Designing a minibinder for the Miro domain of Aspergillus oryzae mitochondrial Rho GTPase 1

The binder covers a patch of beta strands on the Miro domain of mitochondrial Rho GTPase 1 from Aspergillus oryzae, along with a neighboring loop and the edge of a helix. It has 85 residues and meets this surface with its first and third helices. Every structure and every effect on binding described here comes from computation, not measurement.

Target sequence: RNVVLGHVLGPPGSGKSALLDAFLARGFSTTYHPTIQPRTAVNTVELPGGKQCYLILDELGELEPAILENQVKLLDQCDVIVYTYDSSDPDSFAYIPELRSKYPHLEELPSVFVALKADLDRTTQRAEYQPHEYTAMLNMPSSPLHVSVTWSSMQEVFVHIAEAAME

Starting binder: SSEDERNEVLRELKKALQEFAEIYFLGPEDEENEERMAELERIIDELAEELDDDQLEVAIYFAFRAGDDDLHERFKREMEERRRN

Structure prediction before any mutation:
């Protein structure tokens, strides 16, 4: 496989747009209707061993609930879900388990958890489980990935997303 | 870089798709816009011929997200033809 698709889900203000902007620094996006359509970003990612692939990152945006309830075909094309939260906002992480509980088909897809804004003060989340506890219950001990879009290590996040998509 | 050169056709295709959609959804219905859309369709078809198989798969997703069912079908049929050869 040389083209993989990720959907980016996370609470408003978690940094989804900044993650996509960092991804686009060497890529491009399509947006037919910027007021009603979410962004689709594309770039190449170099995997370990020198293989390159196209990674498509798609932000569902304000249409997210309608898409999740009625877009089985969109999710059939999805190779990985990228969950984002703001590590500096104590109310940010709870969105993700709540979303997965509401739309159980999300649990059937490979996933990566990304804790954004790691350059700010990190905080304990107001959630039933802390992020590392939640991901441990999912057998994902390397998640969440803690990143800031200002760090030079952002390529490692996109590589990890592409690798998860290949599973 | 060679990555920038490889992706240039896909970038031009994305620009053409974006302009077509802006005219189709937001533009007035007049002869000038209809002529531009027809020209953009020809440009899109010419650019698609230059895509490698991976790039065509990306373009299929672009057409799907755009809601352009005719283009989506044409690109999928082209991919099927390439796989038979």
């Amino acid at each position: 496989r040389n083209v993989v698709l990720g959907h980016v889900l996370g609470p408003p203000g978690s940094g989804k747009s900044a993650l996509l902007d960092a991804f686009l620094a060497r890529g491009f996006s399509t947006t037919y209707h910027p007021t009603i359509q979410p962004r689709t970003a594309v770039n190449t990612v170099e995997l370990p061993g020198g293989k390159q692939c196209y990674l498509i990152l798609d932000e569902l945006g304000e249409l997210e609930p309608a898409i999740l309830e009625n877009q089985v075909k969109l999710l059939d094309q999805c190779d990985v879900i990228v969950y984002t939260y703001d590590s500096s906002d104590p109310d940010s992480f709870a969105y993700i388990p709540e979303l997965r509980s509401k739309y159980p088909h999300l649990e059937e897809l490979p996933s990566v958890f990304v804790a954004l804004k790691a350059d700010l003060d990190r905080t304990t989340q107001r959630a039933e489980y802390q992020p590392h506890e939640y991901t441990a219950m999912l057998n994902m001990p390397s998640s969440p990935l803690h990143v800031s879009v200002t760090w030079s290590s952002m390529q490692e996040v996109f590589v990890h997303i592409a690798e998860a998509a290949m599973e | 870089s060679s990555e920038d050169e490889r992706n240039e056709v896909l970038r031009e295709l994305k620009k053409a798709l974006q302009e077509f959609a802006e005219i189709y959804f937001l533009g007035p219905e007049d002869e000038e816009n209809e002529e531009r859309m027809a020209e953009l369709e020809r440009i899109i078809d010419e650019l698609a011929e230059e895509l490698d198989d991976d790039q065509l798969e990306v373009a299929i997703y672009f057409a799907f997200r755009a809601g352009d069912d005719d283009l989506h079908e044409r690109f999928k049929r082209e991919m099927e033809e390439r796989r038979r050869n």

Trial 1 changes binder aspartate 54 to methionine and phenylalanine 62 to glycine. Asp54 hydrogen-bonds to target Asn2 and touches target Tyr54, while Phe62 rests on target Phe28, Thr30, Thr40 and Val42. Is it true that this variant and the starting design bind about equally?

Result: No, predicted binding is far worse, and no reliable binding arrangement emerges. Removing a broadly packed ring is plausibly costly, though either substitution could be responsible.

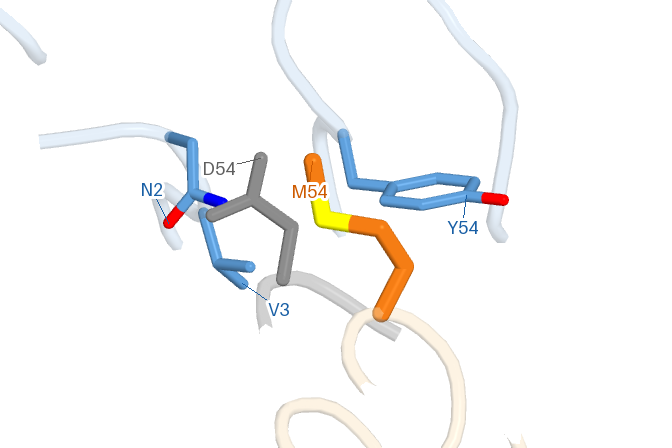
Aspartate 54 to methionine near target Asn2, Val3 and Tyr54, with the old side chain gray, the new one orange and target residues blue. Here and below, any dashes link polar atoms that lie close in one sampled model; the discussion ignores those that don't recur across predictions.

Trial 2 changes binder aspartate 54 to glutamate and glutamine 55 to glutamate. The original residues hydrogen-bond to target Asn2 and Tyr54, respectively. Should this variant be a priority to make?

Result: No, predicted binding falls steeply, and the binder cannot be placed with confidence. These polar contacts may be sensitive to side-chain length, added charge or both.

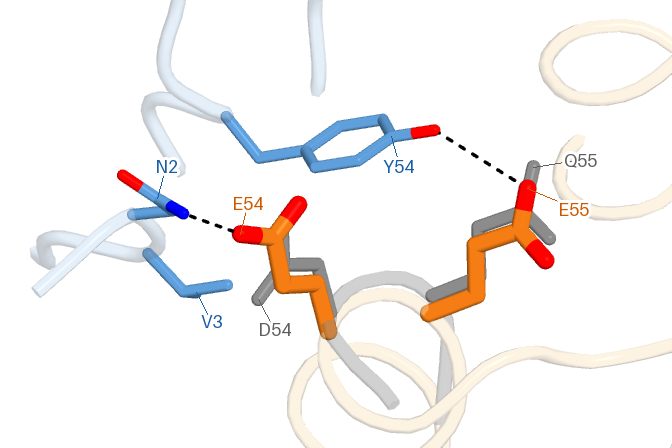
Aspartate 54 and glutamine 55 to glutamate, near target Asn2, Val3 and Tyr54.

Trial 3 changes binder glutamate 3 to alanine and lysine 14 to tyrosine. Glu3 hydrogen-bonds to target Thr44, and Lys14 lies along target loop residues Phe28 to Thr30, bonding to the Ser29 backbone. How would binding shift?

Result: It is predicted to stay about level. Neither new residue keeps a steady target contact, suggesting that these first-helix contacts are dispensable.

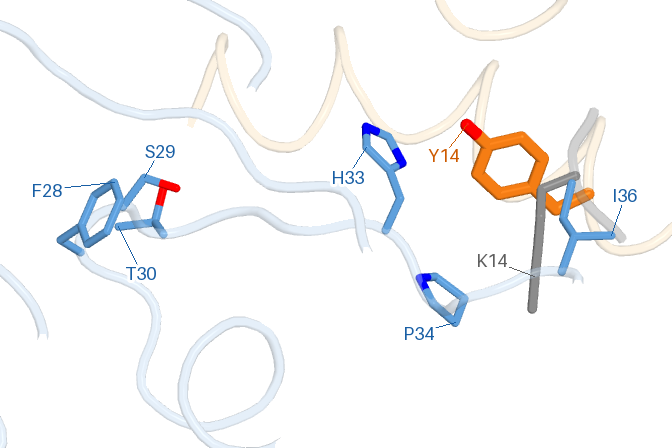
Lysine 14 to tyrosine, near target Phe28, Ser29 and Thr30.

Trial 4 changes binder glutamate 3 to serine and glutamine 18 to arginine. The originals hydrogen-bond to target Thr44 and the backbone of target Thr31, respectively. Would this make the binder better?

Result: Probably not; modelled binding is worse. Ser3 only grazes target Thr44, and Arg18 target Tyr32. Since alanine is tolerated at position 3, losing Gln18's backbone bond is the likelier cause.

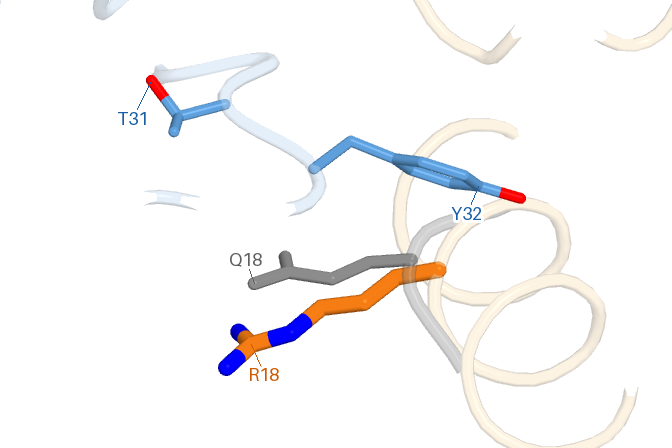
Glutamine 18 to arginine, near target Thr31 and Tyr32.

Trial 5 changes binder tyrosine 61 to tryptophan and phenylalanine 62 to tyrosine. Tyr61 covers target Leu5, Thr40 and Ile56 and hydrogen-bonds to target Asp58, while Phe62 spans the loop and strands. Does this undermine the existing interface?

Result: Yes, predicted binding is far weaker. The binder shifts, Trp61 still packs but lacks the hydrogen bond, and Tyr62 retains only target Val42. The larger rings may fit this surface poorly.

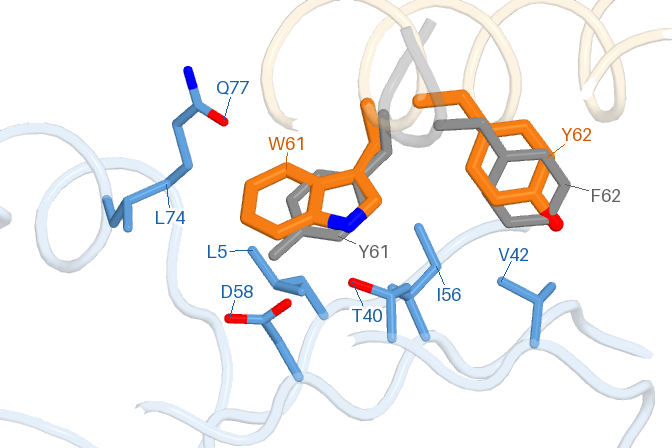
Tyrosine 61 to tryptophan and phenylalanine 62 to tyrosine, near target Leu5, Val42, Ile56 and Asp58.

Trial 6 changes binder glutamate 29 to proline and alanine 66 to leucine. Glu29 sits in a loop without steady target contact, and Ala66 touches target Tyr32. True or false: would this variant outperform the best design so far?

Result: False, the two are predicted to tie. Pro29 makes no steady contact, Leu66 reaches target Gln37, and binder Lys14 loses much of its hold on the target loop. Gains and losses may cancel.

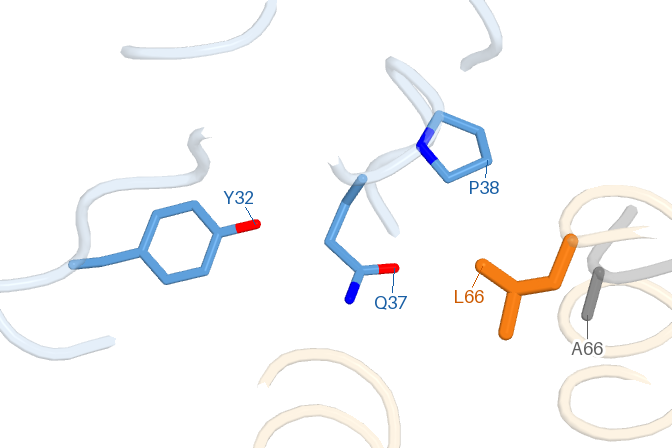
Alanine 66 to leucine, near target Tyr32, Gln37 and Pro38.

Trial 7 changes binder phenylalanine 25 to threonine and aspartate 54 to tyrosine. Phe25 leans on target His33, and Asp54 bonds to target Asn2. Is it true that binding stays about equal?

Result: No, it is predicted to be far worse, with no dependable placement. All three variants replacing Asp54 so far behave this way, which points to that residue without isolating it.

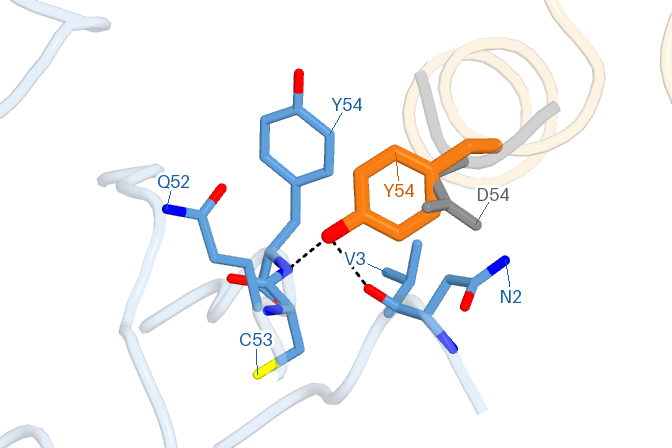
Aspartate 54 to tyrosine, near target Asn2, Gln52 and Tyr54.

Trial 8 changes binder arginine 6 to lysine and glutamate 57 to aspartate. Arg6 lies against target Tyr54, and Glu57 against target Val3. Does this variant deserve priority?

Result: No, predicted binding falls. Asp57 still touches target Val3, but Lys6 has no steady contact and binder Lys14 loses loop contacts. Both charges are preserved, so reach or shape probably matters.

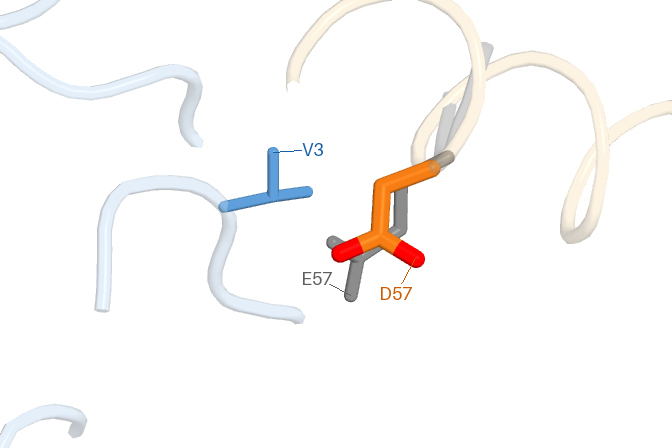
Glutamate 57 to aspartate, beside target Val3.

Trial 9 changes binder lysine 14 to methionine and lysine 15 to arginine. Lys14 runs along target Phe28, Ser29 and Thr30, while Lys15 has no steady target contact. How would binding respond?

Result: It is predicted to strengthen, and both substitutions are carried forward, the first to be kept. Met14 only brushes target Ser29 and Val42, and Arg15 makes no steady contact. Binder Asp54, Phe62 and Arg65 gain packing against target Val3, Ala41 and Asp58, respectively, while some contacts with target Phe28 and His33 disappear. A looser grip on the loop may let the third helix settle onto the strands.

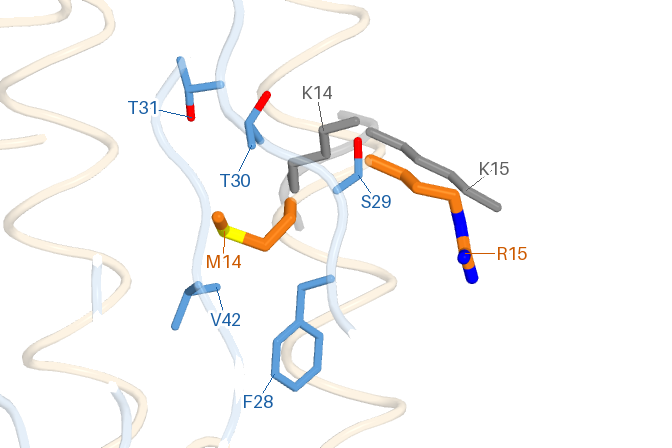
Lysine 14 to methionine and lysine 15 to arginine, near target Phe28, Ser29, Thr30 and Val42.

Trial 10 changes binder phenylalanine 25 to tyrosine and arginine 65 to proline. Phe25 now just skims target His33, and Arg65 forms a salt bridge with target Asp58. Would the binder improve?

Result: Probably not; computed binding is worse. Tyr25 meets target Ile36 and Pro65 meets target Gln37, but the salt bridge is gone. That loss, and proline's tendency to disrupt helices, could explain the decline.

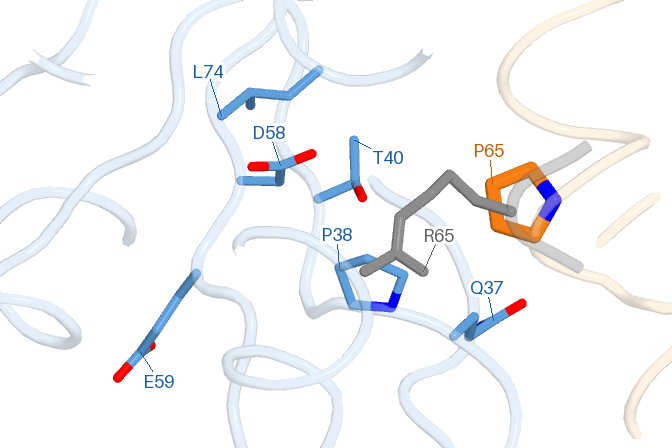
Arginine 65 to proline, near target Gln37 and Asp58.

Trial 11 changes binder glutamate 3 to isoleucine and arginine 11 to asparagine. Glu3 now grazes target Gln52, and Arg11 rests on target Phe28. Does this undermine the best design so far?

Result: No, predicted binding keeps pace, though the pair is not kept. The binder shifts, Ile3 has no steady contact, and Asn11 lightly touches target Ser29, Thr31 and Tyr32. The loop seems to accept more than one arrangement.

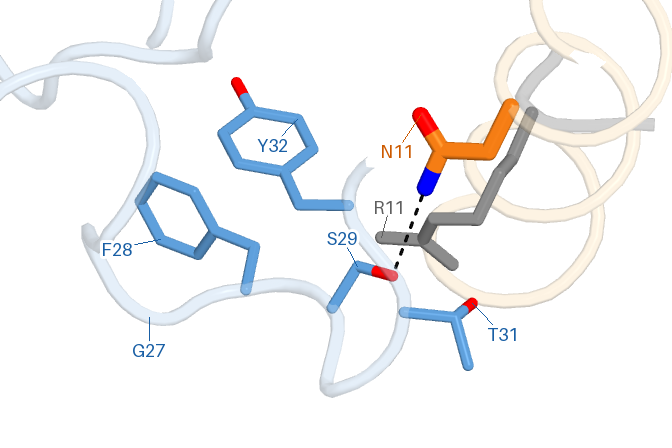
Arginine 11 to asparagine, near target Phe28, Ser29, Thr31 and Tyr32.

Trial 12 changes binder methionine 14 back to lysine and tyrosine 61 to histidine. Met14 brushes target Ser29 and Val42, while Tyr61 covers target Leu5, Thr40, Ile56 and Gln77 and bonds to target Asp58. True or false: would this variant bind better?

Result: False, it is predicted to underperform by a wide margin. Lys14 recovers its loop contacts. His61 keeps the hydrogen bond but loses target Thr40 and Gln77, suggesting that tyrosine's broader packing matters, although the reversion may also contribute.

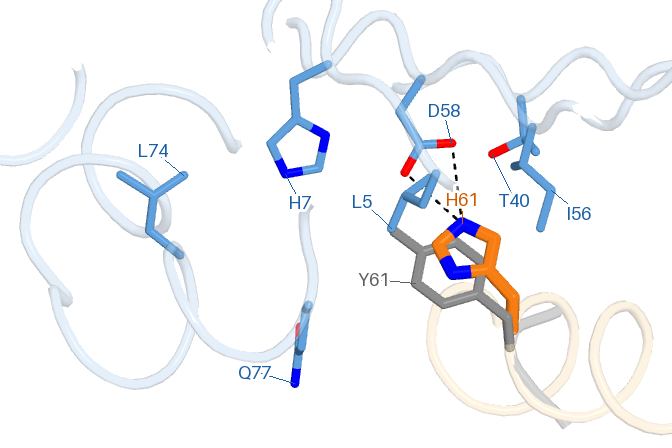
Tyrosine 61 to histidine, near target Leu5, Thr40, Ile56, Asp58 and Gln77.

Trial 13 changes binder tyrosine 61 to histidine and phenylalanine 62 to arginine. Tyr61 has the contacts just described, and Phe62 covers target Thr30, Thr40, Ala41 and Val42. Is it true that this variant matches the best design so far?

Result: No, predicted binding is far worse. His61 again packs less widely, and Arg62 leaves the strand, touching target Thr30 and bonding to its backbone. A charged side chain probably suits this uncharged patch poorly.

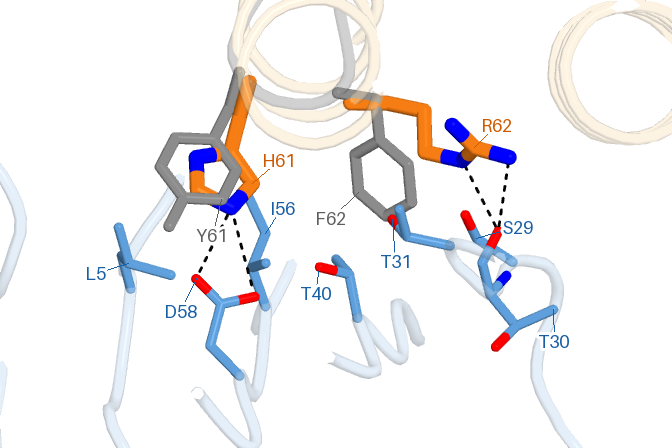
Tyrosine 61 to histidine and phenylalanine 62 to arginine, near target Leu5, Thr30, Ile56 and Asp58.

Trial 14 changes binder arginine 6 to tyrosine and valine 58 to leucine. Arg6 currently lacks a steady contact, while Val58 nestles among target Val3, Val42 and Tyr54. Should this variant be prioritized?

Result: No, expected binding drops sharply. Tyr6 grazes target Tyr54 and Leu58 adds target Ile56, but binder Gln55 loses its hydrogen bond to target Tyr54. Leucine's extra bulk may displace its neighbors.

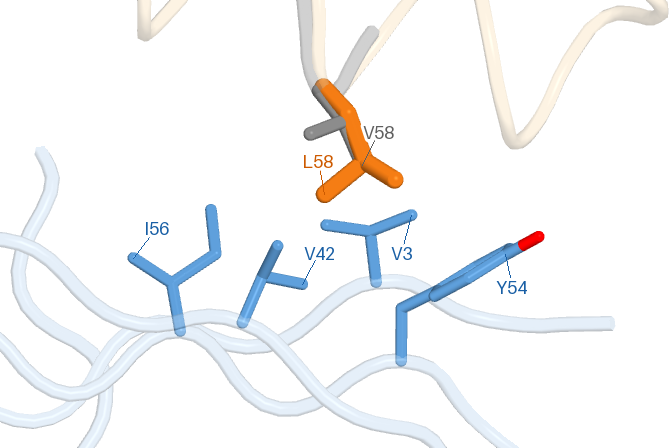
Valine 58 to leucine, among target Val3, Val42, Tyr54 and Ile56.

Trial 15 changes binder valine 9 to proline in the first helix and isoleucine 43 to arginine in the second. Neither original residue steadily touches the target. Which way would binding move?

Result: It is predicted to strengthen, and both substitutions are carried forward. Neither new residue makes steady target contact, though binder Asn7 gains packing against target Tyr54. The contacts do not really explain this gain.

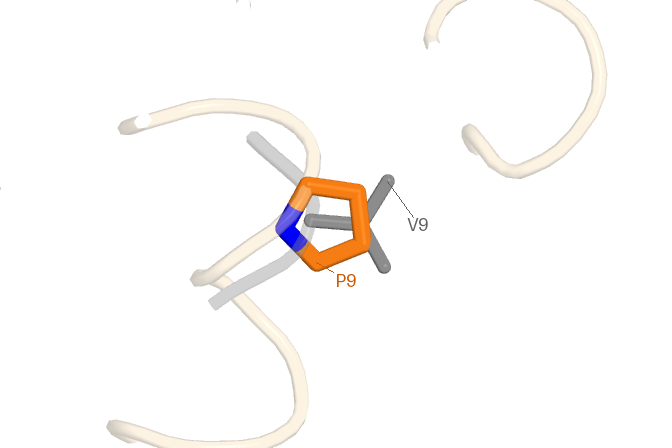
Valine 9 to proline, with no target residue close enough to draw.

Trial 16 changes binder aspartate 54 to methionine and valine 58 to leucine. Asp54 bonds to target Asn2 and touches target Val3 and Tyr54, while Val58 contacts target Val3, Val42, Tyr54 and Ile56. Would this make a better binder?

Result: Probably not; predicted binding is far worse. Leu58 keeps the same partners, and Met54 reaches target Gln52 and Cys53 but lacks the hydrogen bond. Binder Arg6 and Asn7 each lose a contact with target Tyr54, so crowding there is a plausible cause.

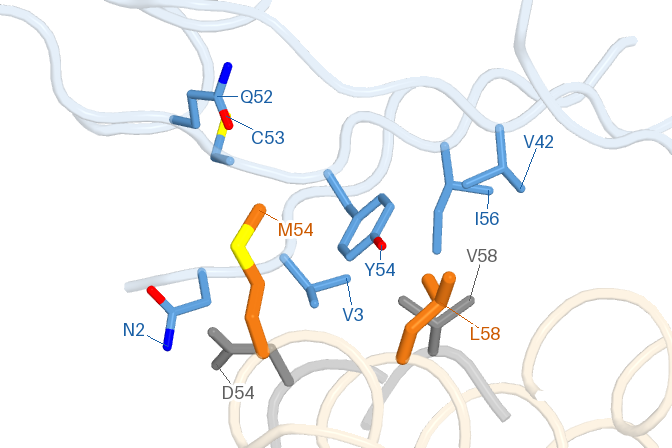
Aspartate 54 to methionine and valine 58 to leucine, near target Asn2, Val3, Gln52 and Tyr54.

The best design overall comes from trial 15 and is predicted to bind far better than the start. It carries lysine 14 to methionine, lysine 15 to arginine, valine 9 to proline and isoleucine 43 to arginine.

Final binder: SSEDERNEPLRELMRALQEFAEIYFLGPEDEENEERMAELERRIDELAEELDDDQLEVAIYFAFRAGDDDLHERFKREMEERRRN

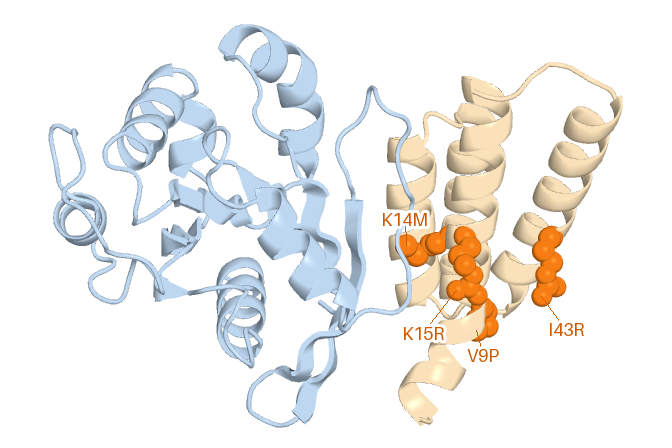
The final complex, with the target pale blue, the binder pale orange and side chains that differ from the start as orange spheres.

What does this target want from a binder? The predictions favor a third helix fitted closely to the strands. On the binder, that means a short aspartate at 54 and a neutral glutamine at 55 to bond with target Asn2 and Tyr54, and a compact valine at 58 for the hydrophobic patch. It also means tyrosine at 61 for both packing and hydrogen bonding, phenylalanine at 62 over target Thr40 to Val42, and arginine at 65 to pair with target Asp58.

In the binder's first helix, the predictions favor keeping Arg6 and Gln18, tolerate some change at 3, 11 and 14, and prefer Met14 with Arg15, as well as Pro9 with the second helix's Arg43. They disfavor variants with larger residues at 54 or 58, replacements for the rings at 61 and 62, or proline at 65. Because every substitution is tested in a pair, each single-position preference remains an inference.